The target was a KilA-N domain-containing protein from an unclassified Okeania, possibly a single domain of it.

Target sequence: MHYIEHSVRELVVTQRHSDGYINATKLARAYKNKTGKYKNPNSWFEKDRTNEYIELLSDKTRIEVYHLVEKKGEGKNQQVWIHPKLAVSFAMWLSPEFEMMVSEWVEQWLFTNQKPAIQEPIKLHPYQRVWYERLRLFEEKTKLPKGRWCVFEEVGKLMRNLESNNVSLHE

Starting nanobody, numbered sequentially along the chain: EVQLVESGGGVVQPGGSLRLSCVASRITLSLNNMAWYRQTPGNQRDWLATITKSGKQIYADSVKGRFTVSRDNAKNTVYLQMNSLRPEDTALYYCRDSYSPYWGQGTLVTVSS

Folding the sequences together gives this model.
Amino acid sequence: MHYIEHSVRELVVTQRHSDGYINATKLARAYKNKTGKYKNPNSWFEKDRTNEYIELLSDKTRIEVYHLVEKKGEGKNQQVWIHPKLAVSFAMWLSPEFEMMVSEWVEQWLFTNQKPAIQEPIKLHPYQRVWYERLRLFEEKTKLPKGRWCVFEEVGKLMRNLESNNVSLHE
Amino acid sequence: EVQLVESGGGVVQPGGSLRLSCVASRITLSLNNMAWYRQTPGNQRDWLATITKSGKQIYADSVKGRFTVSRDNAKNTVYLQMNSLRPEDTALYYCRDSYSPYWGQGTLVTVSS
């Protein structure tokens, strides 16, 4: 794993070279060291505006919320890595100076590390995959036009009937 | 182990309404941001709505004005009220904590004549 190291006075804030994620835990420490003021990252994460931004970012990027905010380690050794756009938002909450600084880190990362768009699709949970495989097999066996809403209606009725008839009165 | 159970799905005519429920059985999940999603075959899951710990409601543009997310802390339940339903709302609907990697079984909503 390669890191970009950003010096803030005598402390270092790390950024992952591969995806640009920034260590928010170290960023908060750098803020406290530079200003003498402590701002708890949890207070930022609990703000309604932050949660709205995270949900919108997750929707637009197709990155799950738990991947936008990565927790590593346990207890007081836990470190939180956050998506570059979240890092700028967090820095804005810290101070205008930190906003400018982190914005420059993200910009420099983009210019020096141009990459193809991330194309990993969201994977279905194994349980949900079984449900979708049943639907697909139903469409294939019935020769119904794919993508039609009437197919969803028929499969919905079938699934409910199968669930209702799990226990046979006469077997 | 935490269980999230979605319910309230069914078959409804276009223009109709349904209320989905999400109940947790072992729980302090009412202290989390809870979100609703839906998925159709062959497509990725779409986020619909979130209700935050403080009660703020956040909606995707596609459902704004038609869907309402709410929470009843006494029943440890999150709801999705769906009005003015359209055939394209036909999907498997899920709820979960926004930060959880785990999904429930979902509840199927079918909108058809």

All structures and outcomes here were predicted by computer, and none was measured in an experiment.

## Mutant 1: K56H

In the starting design, which served as the first template, K56 of the binder's CDR2 packed against target D48 and formed a salt bridge with target E52. The K56H mutant outperformed it in silico and became the template.

H56 kept the packing on D48 but gave up the salt bridge, and the pose shifted. Binder T52 lost its hydrogen bond to D48, while T52 and I58 both settled against target N51. The closer fit along this helix may have outweighed the lost polar contacts.

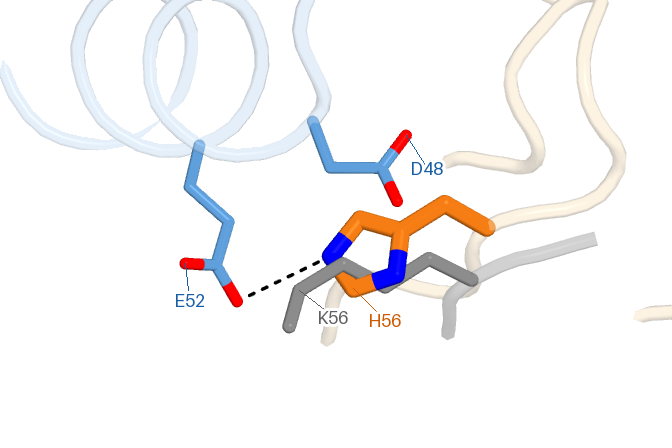
K56H beside target D48 and E52, with the old side chain in gray, the new one in orange and target residues in blue. In every panel, a dashed line is a polar contact in that particular model; the discussion ignores those that don't recur across predictions.

## Mutant 2: S100R

S100, in the binder's CDR3, only grazed target Y66. With arginine in its place, the design underperformed the template by a wide margin in silico.

R100 made no more contact than serine had. The pose moved, bringing binder R96 against Y66 and binder S98 against target V65. These contacts did not explain the loss, and the mutation was dropped.

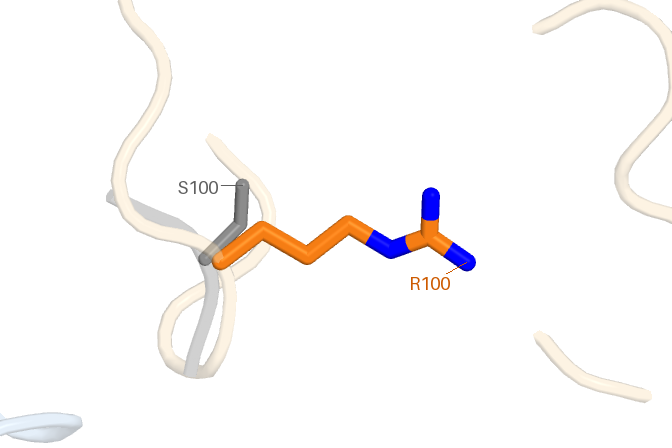
S100R, with the old binder laid onto the new pose and no target residue near enough to be drawn.

## Mutant 3: S98A

The CDR3 residue S98 formed a hydrogen bond with target E55. In silico, S98A underperformed severely, so serine stayed.

A98 merely brushed target E55, V65 and Y66. Alanine lacks a hydroxyl and offers little surface for packing, so it probably removed a polar contact and supplied nothing in return.

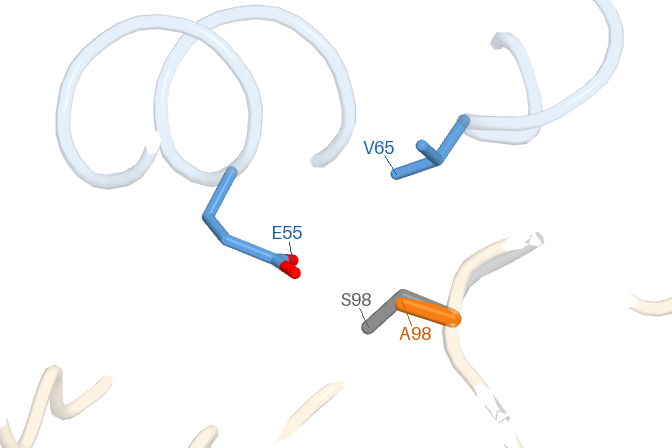
S98A with target E55 and V65.

## Mutant 4: N33S/K53N/S98M

This mutant altered a polar contact in each binder loop. N33 in CDR1 had hydrogen-bonded to target N51, K53 in CDR2 had formed a salt bridge with target E46, and S98 had bonded to target E55. The combination greatly underperformed the template in silico and was discarded.

No reliable binding pose emerged. A shorter side chain at 33, a lost charge at 53 or a missing hydroxyl at 98 could each have contributed, but their effects could not be separated.

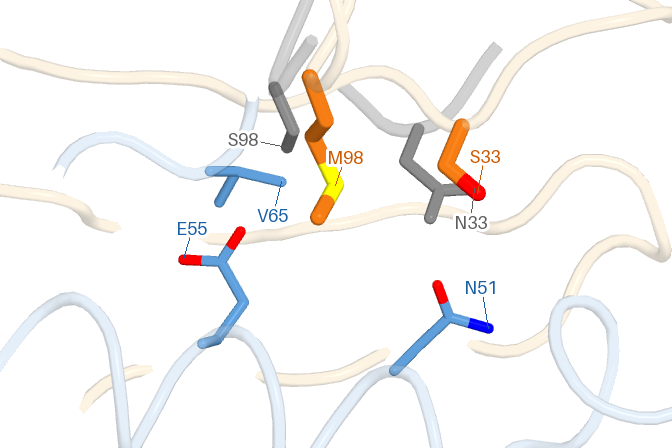
S98M and N33S with target N51, E55 and V65.

## Mutant 5: S98I

Here isoleucine replaced the binder serine that bonded to target E55. The mutant underperformed in silico, though less severely than S98A, and the template was unchanged.

I98 packed against target V65. That hydrophobic contact may have partly repaid the lost hydrogen bond, which alanine was too small to do.

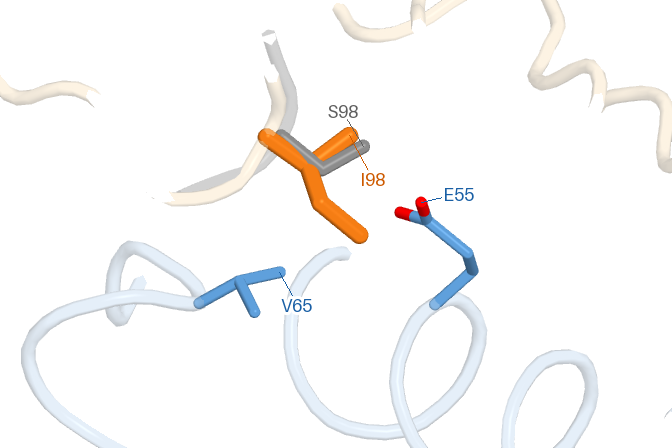
S98I with target E55 and V65.

## Mutant 6: T50R/I58V/Y99W

In the binder's CDR2, T50 both packed on and hydrogen-bonded to target E55, while I58 rested on target N51 and E52. Y99 in CDR3 lay against target V65 and V69. Mutating all three gave a design that underperformed heavily in silico and was set aside.

The model could not place this binder with confidence. Arginine can pair with glutamate, but it may have been too long for a site that suited threonine. No single mutation could be blamed from this result.

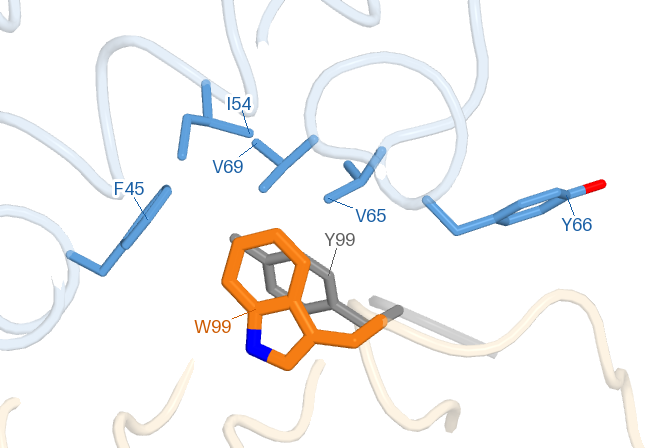
Y99W with target F45, I54, V65, Y66 and V69.

## Mutant 7: H56R/R96K/S100Y

Binder H56 packed on target D48, R96 in CDR3 formed a salt bridge with target E64, and S100 lay at the edge of target Y66. The triple mutant underperformed the template by far in silico, and none of its mutations was kept.

Its pose was too uncertain to assign contacts. Positive charge at 56 and 96 was evidently not enough, despite the acidic partners nearby. As with S100R, position 100 had gained bulk, but that remained only one possible cause.

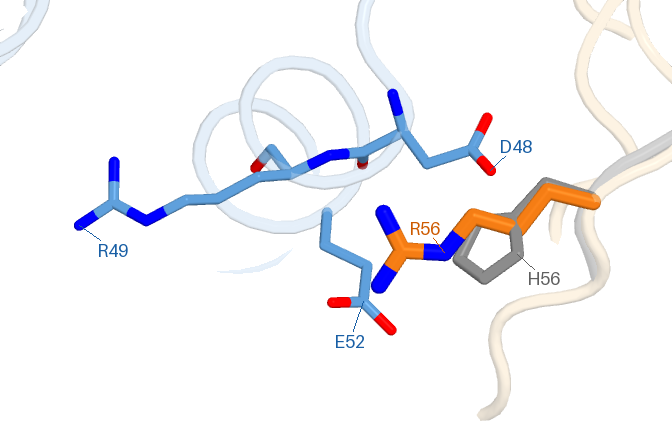
H56R near target D48, R49 and E52, with the mutant laid onto the template's pose.

## Mutant 8: I58Q

Binder I58 packed against N51 and E52 on the target helix. Glutamine at this position underperformed drastically in silico, leaving the template as it was.

This mutation alone left the model without a dependable pose. Although both target residues are polar, their carbon atoms offer a surface for nonpolar packing, which a branched isoleucine probably covered better than a flexible amide.

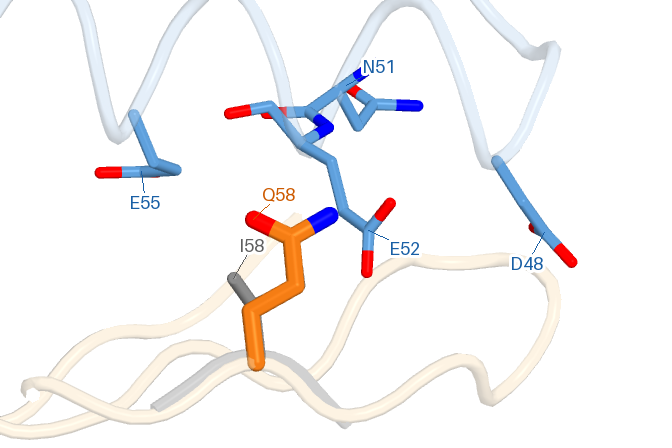
I58Q near target D48, N51, E52 and E55, with the mutant laid onto the template's pose.

## Mutant 9: L29S

L29, in the binder's CDR1, had no consistent contact with the target. L29S outperformed the template in silico and was carried forward alongside K56H.

S29 made no lasting contact either, but the interface changed elsewhere. Binder S98 exchanged its hydrogen bond to target E55 for packing on V65 and a backbone-to-backbone hydrogen bond with Y66. Binder S54 lost its bond to target D48. The benefit was presumably indirect, perhaps through the way the loops settled, and it suggested that S98 had more than one useful arrangement.

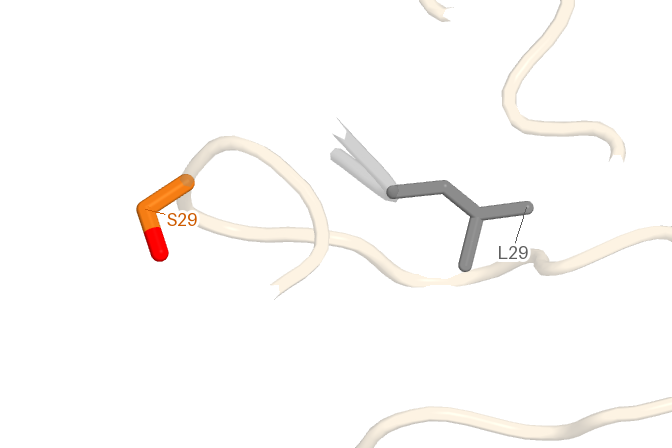
L29S, with the old binder laid onto the new pose and no target residue within drawing range.

## Mutant 10: I58V

In the new template, binder I58 spanned target N51, E52 and E55. Shortened to valine, it gave a mutant that strongly underperformed in silico, so isoleucine was retained.

V58 reached only E52. Binder H56 lost its packing on E52, and S98 lost its backbone bond to target Y66. Binder W47 gained packing on target L56, and the bonds from S54 to target D48 and S98 to E55 returned, without rescuing the design. Together with I58Q, this suggested that the site needed isoleucine's reach as well as its nonpolar character.

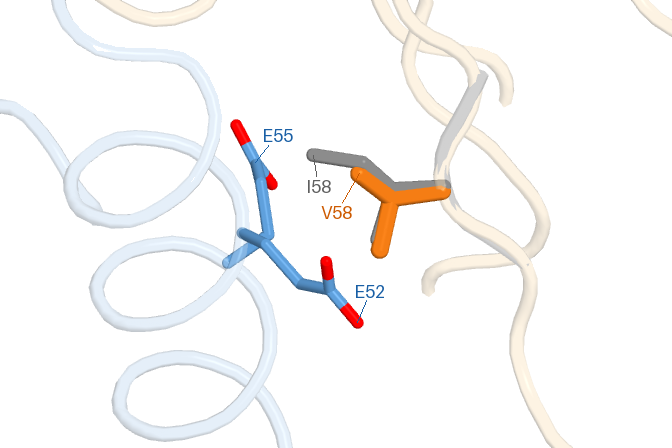
I58V with target E52 and E55, the old binder laid onto the new pose.

## Mutant 11: T50N

Binder T50 combined a hydrogen bond to target E55 with packing on the same residue. In silico, T50N underperformed by a large margin and was not adopted.

No trustworthy pose was found. Asparagine can also donate a hydrogen bond, so threonine's compact, branched shape and the placement of its hydroxyl probably mattered.

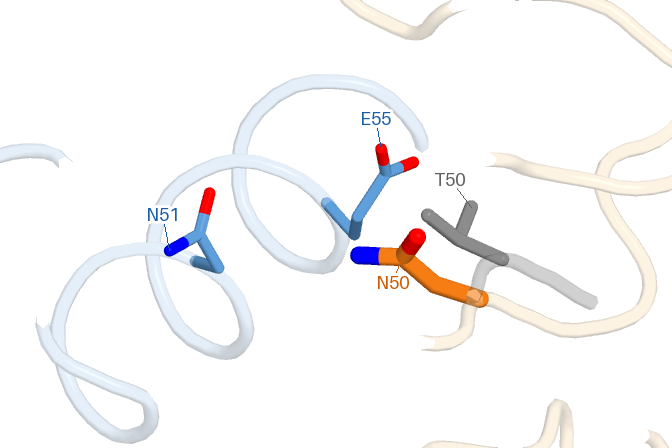
T50N with target N51 and E55.

## Mutant 12: N33H/I58N/S98L

Binder N33 bonded to target N51, and I58 covered target N51, E52 and E55. S98 packed on target V65 and bonded to Y66 through the backbone. This combination badly underperformed the template in silico and was abandoned.

The pose was again unresolved. The result agreed with the earlier single mutants at 58 and 98, but it could not reveal the effect of N33H itself.

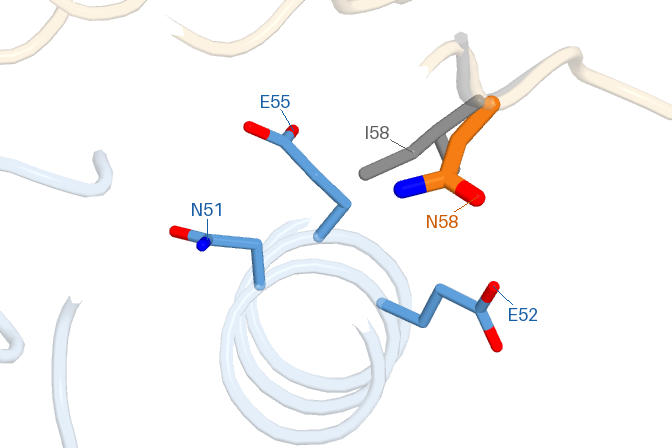
I58N near target N51, E52 and E55, with the mutant laid onto the template's pose.

## Mutant 13: R96V

Binder R96 formed a salt bridge with target E64 and packed against Y66. The valine mutant performed about as well as the template in silico and did not replace it.

V96 had no persistent contact with the target, so the arginine's interactions appeared dispensable. An exposed salt bridge often contributes little, because water competes for both charges.

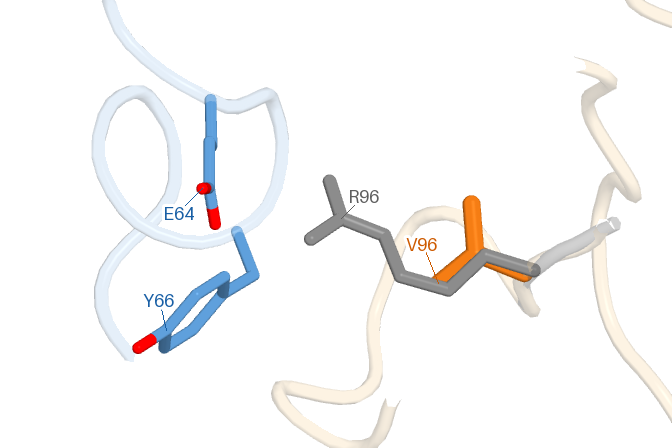
R96V with target E64 and Y66.

## Mutant 14: Y99N

The ring of binder Y99 lay on target V65 and V69. Exchanging it for asparagine made the design underperform sharply in silico, and tyrosine was kept.

N99 only skimmed target Y66 and K71, and the neighboring binder S98 lost its backbone bond to Y66. A small polar side chain probably could not cover this hydrophobic patch.

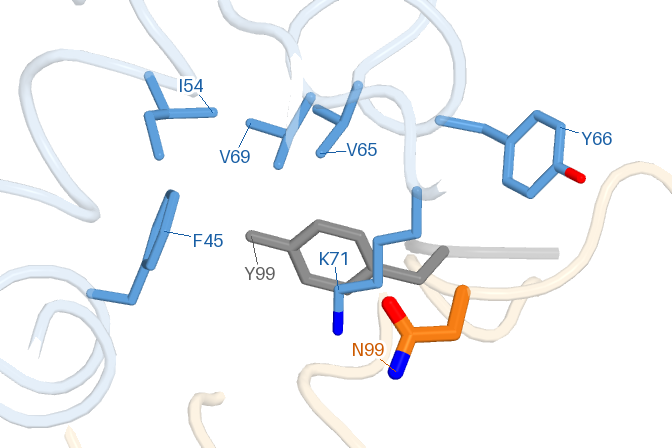
Y99N with target F45, I54, V65, Y66, V69 and K71.

## Mutant 15: T52L/Y99W/Y102Q

Binder T52 in CDR2 packed on target N51, Y99 covered target V65 and V69, and Y102 in CDR3 had no regular target contact. The triple mutant outperformed the template in silico and took its place.

L52 packed on target D48 as well as N51, W99 extended its coverage to target Y66, and Q102 remained out of steady contact. Binder W47 left target E55 and gained packing on L56, while H56 stopped packing on target E52. The hydrogen bonds from binder S54 to D48 and S98 to E55 returned.

Broader packing at 52 and 99 was a plausible cause, although no mutation was tested alone. Since tryptophan was tolerated here, the loss in mutant 6 more likely came from T50R or I58V.

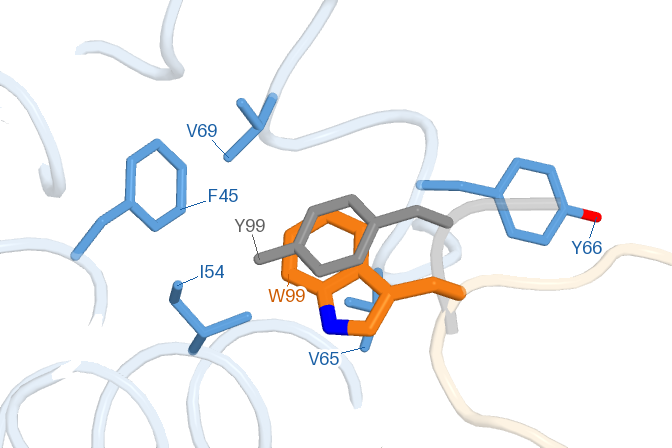
Y99W with target F45, I54, V65, Y66 and V69.

## The resulting design

The best design carried L29S/T52L/K56H/Y99W/Y102Q. It far outperformed the starting nanobody in silico, and its interface was predicted with confidence.

Final sequence: EVQLVESGGGVVQPGGSLRLSCVASRITSSLNNMAWYRQTPGNQRDWLATILKSGHQIYADSVKGRFTVSRDNAKNTVYLQMNSLRPEDTALYYCRDSWSPQWGQGTLVTVSS

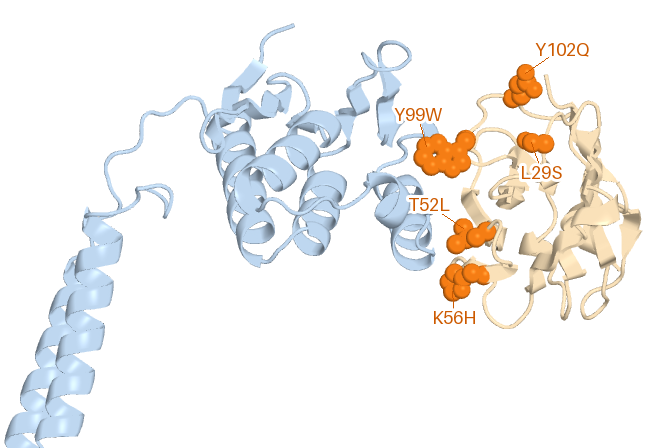
The final complex, with the target in pale blue, the binder in pale orange and the side chains that differ from the start as orange spheres.

## What the target wants

The predictions favored close packing along the target helix from D48 to E55 and over the patch formed by V65, Y66 and V69. On the helix, the binder did best with isoleucine at 58, threonine at 50 bonded to E55, and histidine rather than lysine at 56. On the patch, it needed a large aromatic residue at 99, with serine preferred at 98. Serine at 29 helped without steady contact, and leucine at 52 belonged to the best combination.

Binder N33 against target N51, framework R45 and D46 against target R62, W47 against target L56 and D59, and P101 against target Y66 also lined the final interface, but none was tested singly. The salt bridge from binder R96 was optional. The predictions disfavored shortening I58 or making it polar, asparagine at 50 or 99, nonpolar replacements for S98, and arginine at 100. Although the site was acidic, they rewarded fit more consistently than positive charge.